The target is a bacterial DinB family protein.

Target sequence: MDASQTPASPATSHPFVQKLRKHREYFHRTLECFRDGDASFRLTQESMTAAGQVLHAAAAIEYFLSGLFGTFEGWSTMSQRQRGFVDMSWAQSANTSPQERNDTPELQEAGRSLKKAAELFDRSMDSASAMFGARTMEELTQAPLLPNPLFPPWFTAAQVFELMLDHTAHHRGALSQYARGLGLEPKIPYFDMAEALHEAMLLSGQESKAGAPVVASP

Starting minibinder sequence: MSEEEYLRRFRKYAKELVKKVEEYRRELKEEGVKRDFELAQEVKEKIHRDLLKLREKLGKDDPDYQIMEEVFYPYFWENFFFKFIWR

None of these binders was made or tested, so every structure and binding effect is a prediction.

## Variant 1

Swapping the binder's Leu52 to Ile and Glu70 to Met leaves predicted affinity about the same. Ile52, in helix 2, settles against target Pro147, which leucine only grazes. In helix 3, Met70 rests on target Trp154 just as glutamate does. Neither swap is kept.

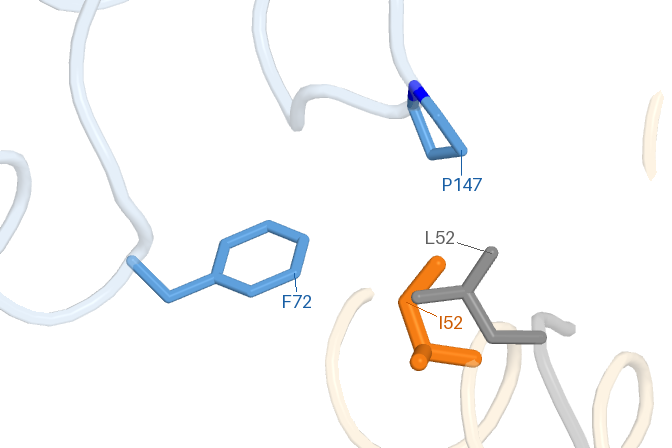
Leu52 to Ile near target Phe72 and Pro147, with the old side chain gray, the new one orange and target residues blue. The close-ups each come from a single predicted structure, whose polar contacts are dashed; the text goes by what most predictions agree on, which may be fewer bonds.

## Variant 2

Glu42 to Lys with Trp77 to Val gives a large predicted loss. In the parent sequence, Glu42 makes no lasting contact, but Trp77 in helix 3 hydrogen-bonds to the target's Leu150 backbone and lies against Phe151, Pro152, Phe155 and Leu163. Valine has neither the ring NH nor the reach, a likely cause, although this variant cannot be placed reliably on the target. It is dropped.

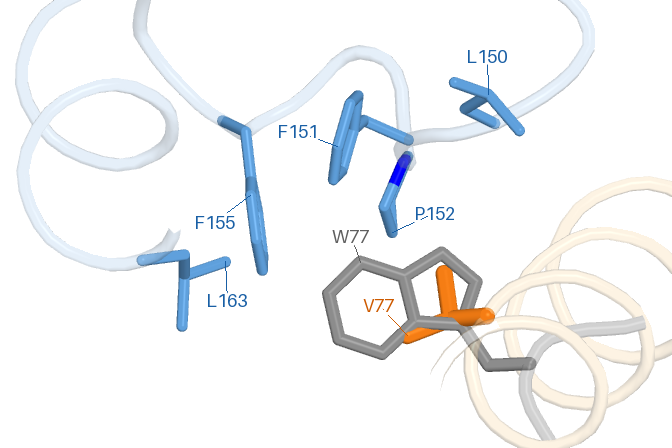
Trp77 to Val beside target Leu150, Phe151, Phe155 and Leu163.

## Variant 3

With His48 to Phe and Arg87 to Pro, the design is a better predicted binder. Position 48, in helix 2, gives up a hydrogen bond to the target's Asn148 backbone but keeps touching Asn148 and Pro149 and adds Phe72 and Pro147. This largely nonpolar patch plausibly prefers a nonpolar ring.

At the binder's C terminus, Pro87 only brushes target Trp90, where arginine packs, while the neighboring Trp86 gains backbone hydrogen bonds to target His167 and His171. Either swap could be responsible, and both enter the parent sequence.

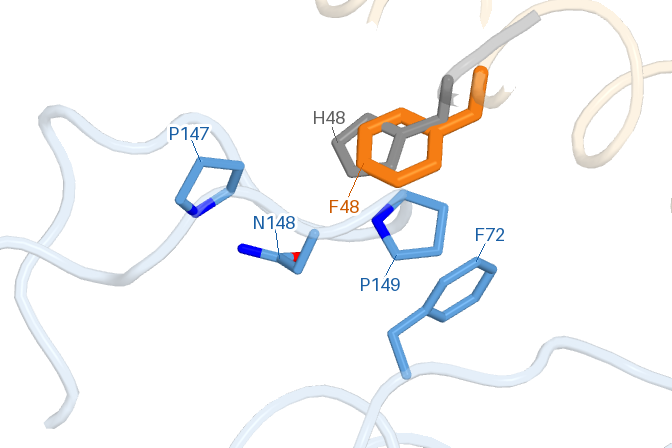
His48 to Phe among target Phe72, Pro147, Asn148 and Pro149.

## Variant 4

Phe37 to Tyr and Phe48 to Leu lower predicted affinity. Tyr37, in helix 2, trades packing against target Trp75 and Val86 for a hydrogen bond to Asp87. The smaller Leu48 holds target Phe72 and Pro149 but loses Pro147 and Asn148. Reduced packing at either site may be the cost, and the parent sequence stands.

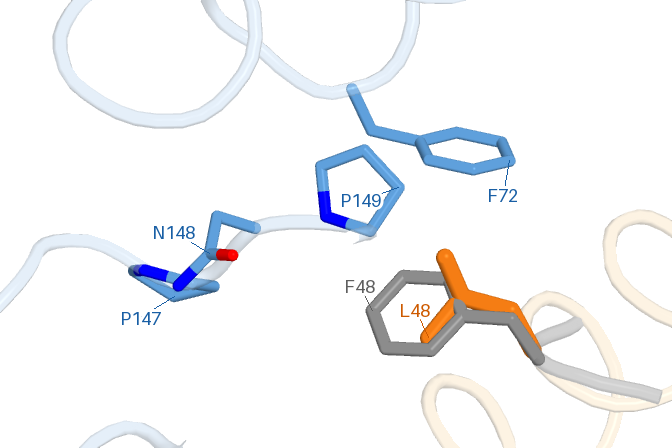
Phe48 to Leu with target Phe72, Pro147, Asn148 and Pro149.

## Variant 5

Phe37 to Leu plus Leu52 to Met makes little predicted difference. Leu37 keeps target Val86 and exchanges Trp75 for Trp90, while Met52 leans on target Pro147. Position 37 seems to accept a hydrophobic side chain without a ring. Neither swap carries forward.

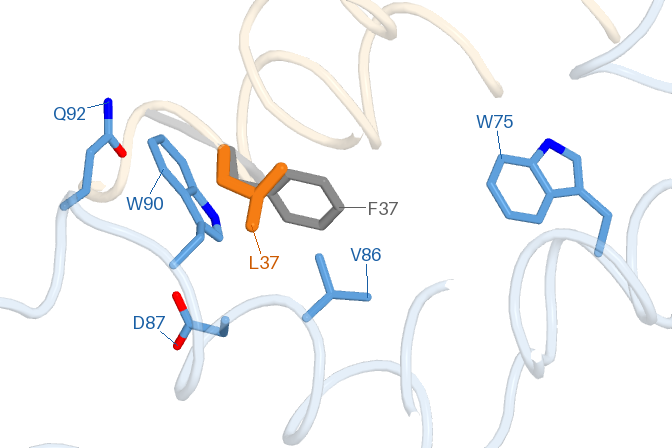
Phe37 to Leu near target Trp75, Val86 and Trp90.

## Variant 6

Swapping Phe84 to Ala and Ile85 to Gln, at the end of helix 3, yields a poorer predicted binder. Ala84 loses a light touch on target His56. Gln85 moves to target Trp90, abandoning isoleucine's packing with Tyr63 and Phe64 and its backbone hydrogen bonds to His56 and His167. Binder Trp86 loses its backbone bonds too, suggesting that side chains here help position the main chain. Both swaps are discarded.

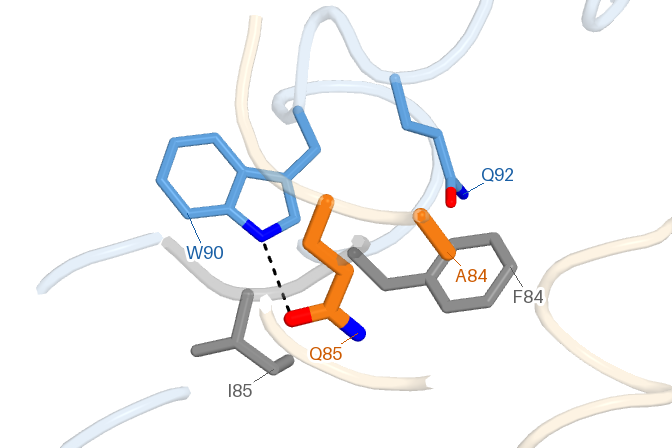
Ile85 to Gln and Phe84 to Ala near target Trp90 and Gln92, with the old binder laid onto the new pose.

## Variant 7

Glu45 to Arg and Phe84 to Arg bring a predicted loss. Position 45, in helix 2, still meets target Trp75, and Arg84 skims target Ser89 and Trp90 instead of His56. Although binder Pro87 now packs against target His171, the Trp86 backbone loses its bonds to target His167 and His171, which may explain the result. The parent sequence is retained.

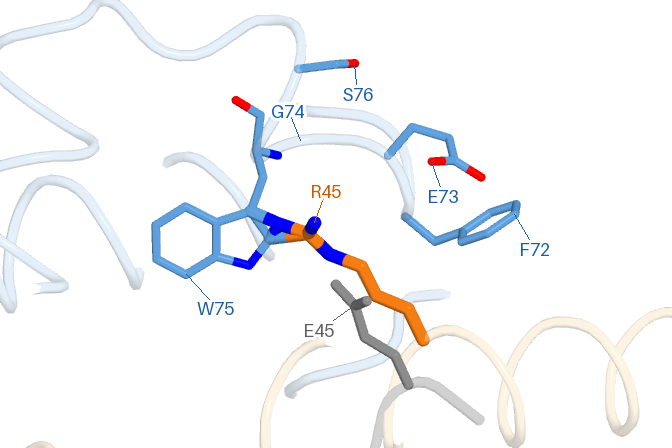
Glu45 to Arg beside target Phe72, Trp75 and Ser76.

## Variant 8

When Phe48 to Leu is paired with Glu69 to Ala, predicted affinity is lower. Leu48 again misses target Pro147 and Asn148. Ala69, in helix 3, loses target Pro153 and hardly reaches Trp154. The recurring loss with Leu48 points to a need for the larger ring, though neither variant isolates it. This pair is set aside.

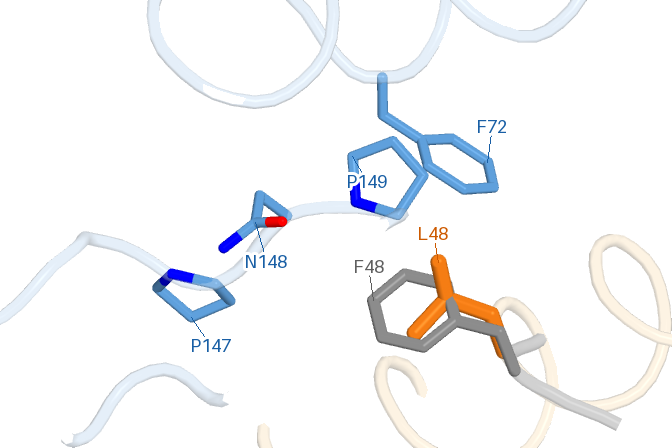
Phe48 to Leu facing target Phe72 and Pro147 through Pro149.

## Variant 9

Arg35 to Tyr with Phe80 to Leu makes a poorer predicted binder. Arg35, in a binder loop, forms a salt bridge with target Asp87. Uncharged tyrosine instead hydrogen-bonds to the target backbone at Glu100 and Arg101. In helix 3, Leu80 keeps little of phenylalanine's contact with target Tyr63. The new bonds apparently fail to compensate, and neither swap stays.

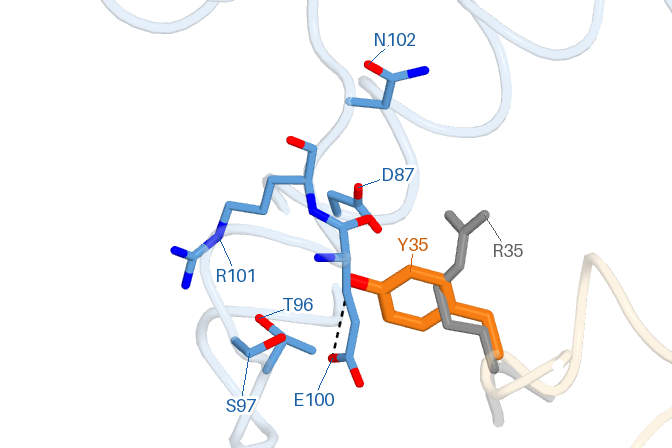
Arg35 to Tyr near target Asp87, Thr96, Glu100 and Arg101.

## Variant 10

After Glu70 to Gln and Phe84 to Tyr, predicted affinity is essentially unchanged. Gln70 has no stable contact with target Trp154 here, and Tyr84 grazes target His56 as phenylalanine does. Another aromatic ring thus seems tolerated at 84. The parent sequence remains as it is.

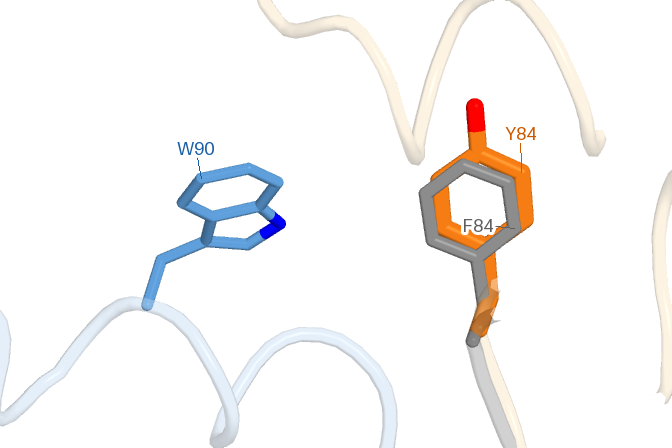
Phe84 to Tyr beside target Trp90.

## Variant 11

Leu54 to Glu and Phe81 to Met produce a predicted gain. Position 54, in helix 2, stays clear of the target. Met81, in helix 3, keeps target Phe64 and adds Leu150, perhaps because a flexible chain fits between them more easily than a ring. Binder Ile85 and Trp86 gain packing, although Trp86 loses its backbone bonds to target His167 and His171. The swaps' effects cannot be separated, and both are carried forward.

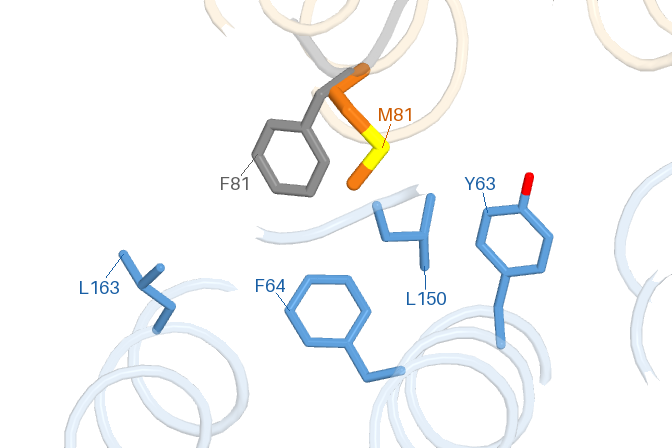
Phe81 to Met among target Tyr63, Phe64, Leu150 and Leu163.

## Variant 12

Combining Phe37 to Tyr with Phe84 to Glu gives a far poorer predicted binder. In the parent sequence both phenylalanines now rest on target Trp90, and neither replacement does. Tyr37 lies against target Val86 and Asp87, while Glu84 just reaches target His56. Binder Gln41 and Phe80 also lose packing with target Tyr63. Added polarity probably suits this nonpolar surface badly, and the variant is dropped.

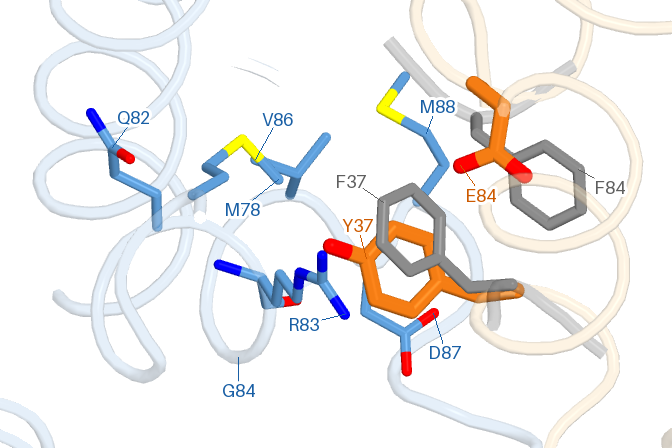
Phe37 to Tyr and Phe84 to Glu, with target Arg83, Val86 and Asp87.

## Variant 13

With Lys44 to Met and Glu70 to Gln, predicted affinity is higher. Lys44, in helix 2, only skims target Tyr63, Pro149 and Leu150, whereas methionine nestles against Pro149 and Leu150 without bringing a charge. Position 70 stays on target Trp154, and binder Trp86 regains its backbone bond to target His167. Met44 is the likelier contributor, since Gln70 also appears in the neutral variant 10, but that is an inference. Both join the parent sequence.

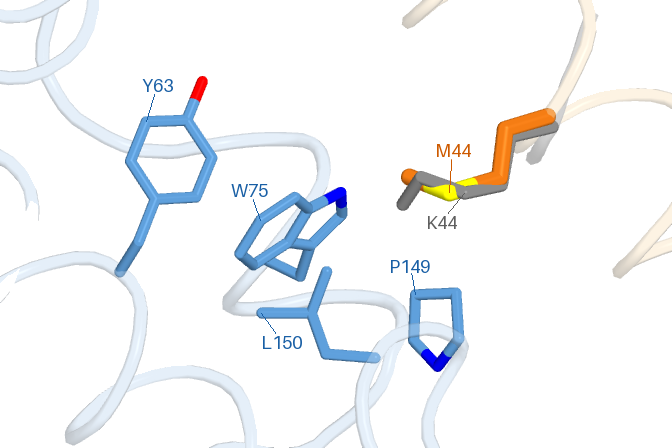
Lys44 to Met near target Tyr63, Trp75, Pro149 and Leu150.

## Variant 14

Arg55 to Ile and Phe84 to Leu cause a large predicted loss. In the parent sequence, Arg55 in helix 2 brushes target Pro147, and Phe84 lies against target Trp90. Removing that aromatic pairing may matter, but the variant has no dependable bound structure, so contacts cannot settle the cause. Neither swap is kept.

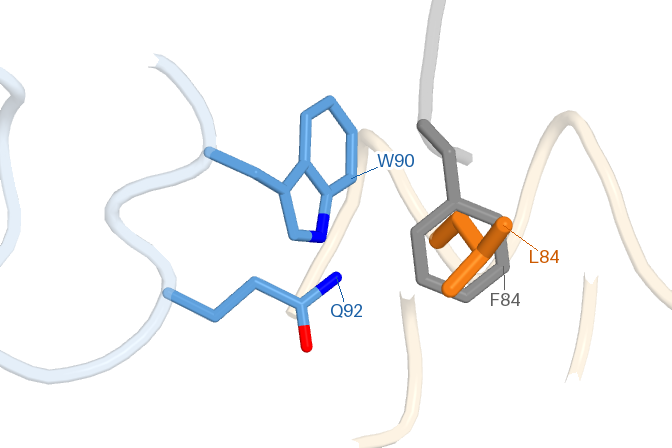
Phe84 to Leu near target Trp90 and Gln92, with the variant laid onto the earlier design's pose.

## Variant 15

Swapping Glu45 to Leu and Lys83 to Leu leaves predicted affinity far lower. Glu45 packs against target Phe72 and Trp75 and hydrogen-bonds to the latter. Leucine's side chain cannot make that bond and meets target Pro149 instead. Position 83, in helix 3, touches the target only lightly either way. The binder shifts, and its Arg35 loses packing with target Asp87 and Arg101, so Glu45 may help set the orientation. The parent sequence stands.

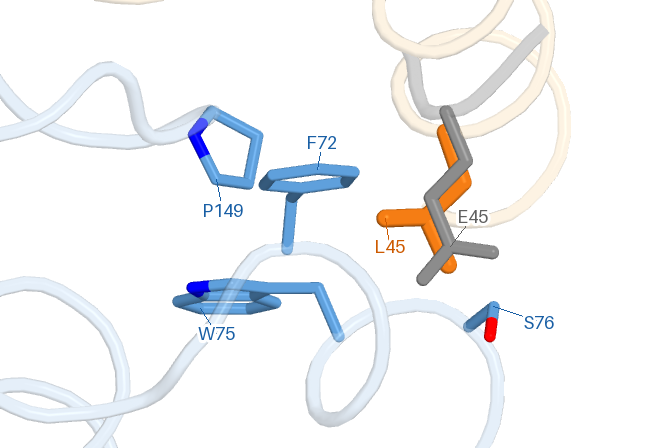
Glu45 to Leu with target Phe72, Trp75 and Pro149.

## Variant 16

Arg55 to Thr plus Glu69 to Val makes a much poorer predicted binder. Thr55 loses a faint contact with target Pro147, while Val69 keeps target Pro153 and Trp154. These local changes hardly explain the size of the loss, though farther away binder Arg35, Phe37 and Met44 each lose some packing. Both swaps are discarded.

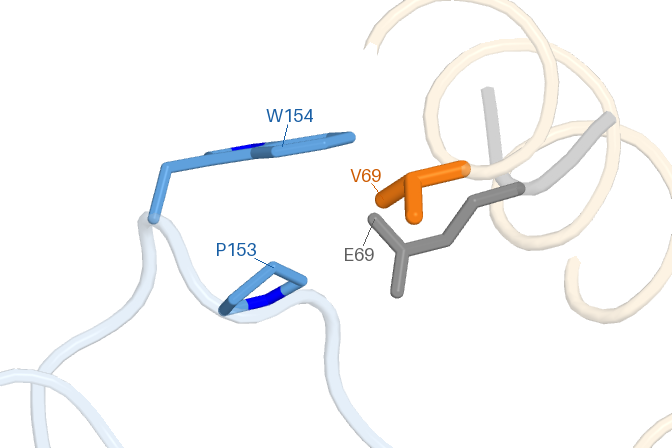
Glu69 to Val beside target Pro153 and Trp154.

## Variant 17

Glu45 to Pro with Gln70 to Lys results in a predicted loss. Pro45 still touches target Phe72 and Trp75, but it lacks the hydrogen bond and may distort helix 2. Lys70 remains on target Trp154. Binder Met81 and Ile85 gain packing while Arg35 and Phe37 lose some. Neither swap is adopted.

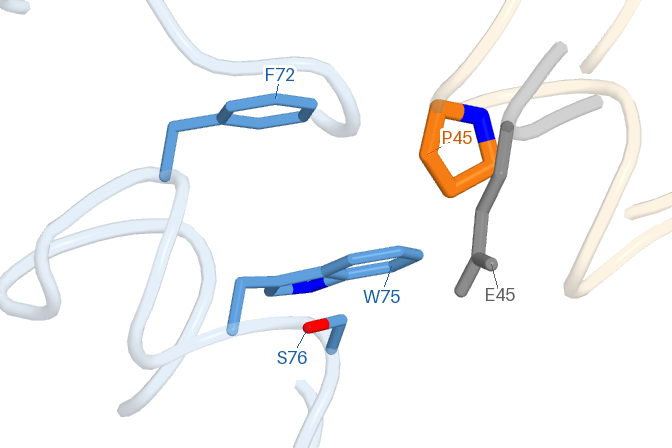
Glu45 to Pro near target Phe72, Trp75 and Ser76.

## What the predictions favor

Variant 13 is the best design and a far better predicted binder than the start, with a confidently modelled interface. It carries Lys44 to Met, His48 to Phe, Leu54 to Glu, Glu70 to Gln, Phe81 to Met and Arg87 to Pro.

Final sequence: MSEEEYLRRFRKYAKELVKKVEEYRRELKEEGVKRDFELAQEVMEKIFRDLLKEREKLGKDDPDYQIMEQVFYPYFWENFMFKFIWP

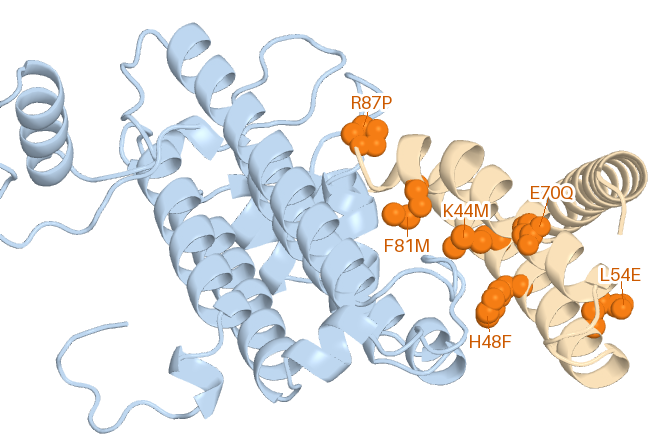
The final complex, with the target pale blue, the binder pale orange and side chains that differ from the start as orange spheres.

Because the swaps come in pairs, each position's preference is inferred. The predictions favor broad nonpolar cover of the target loop from Pro147 to Phe155. The binder supplies it with methionine at 44, phenylalanine at 48, and Tyr73 and Trp77, whose aromatic side chains also hydrogen-bond to the loop's backbone.

Elsewhere on the binder, they favor a hydrophobic residue at 37 against target Val86, methionine at 81 against target Phe64, and an aromatic ring at 84 by target Trp90. Binder Ile85 and Trp86 present their backbone to target His56, His167 and His171. Charged residues appear useful where they have a partner, as Arg35 does in target Asp87 and Glu45 in target Trp75.

Binder positions 52 and 70 look comparatively tolerant. The predictions argue against smaller side chains at 48, 69 or 77, tyrosine at 37, a nonaromatic residue at 84, glutamine at 85, and removing the polar anchors at 35 and 45. Replacing Arg55 also deserves caution: both such variants show large predicted losses despite its marginal contact.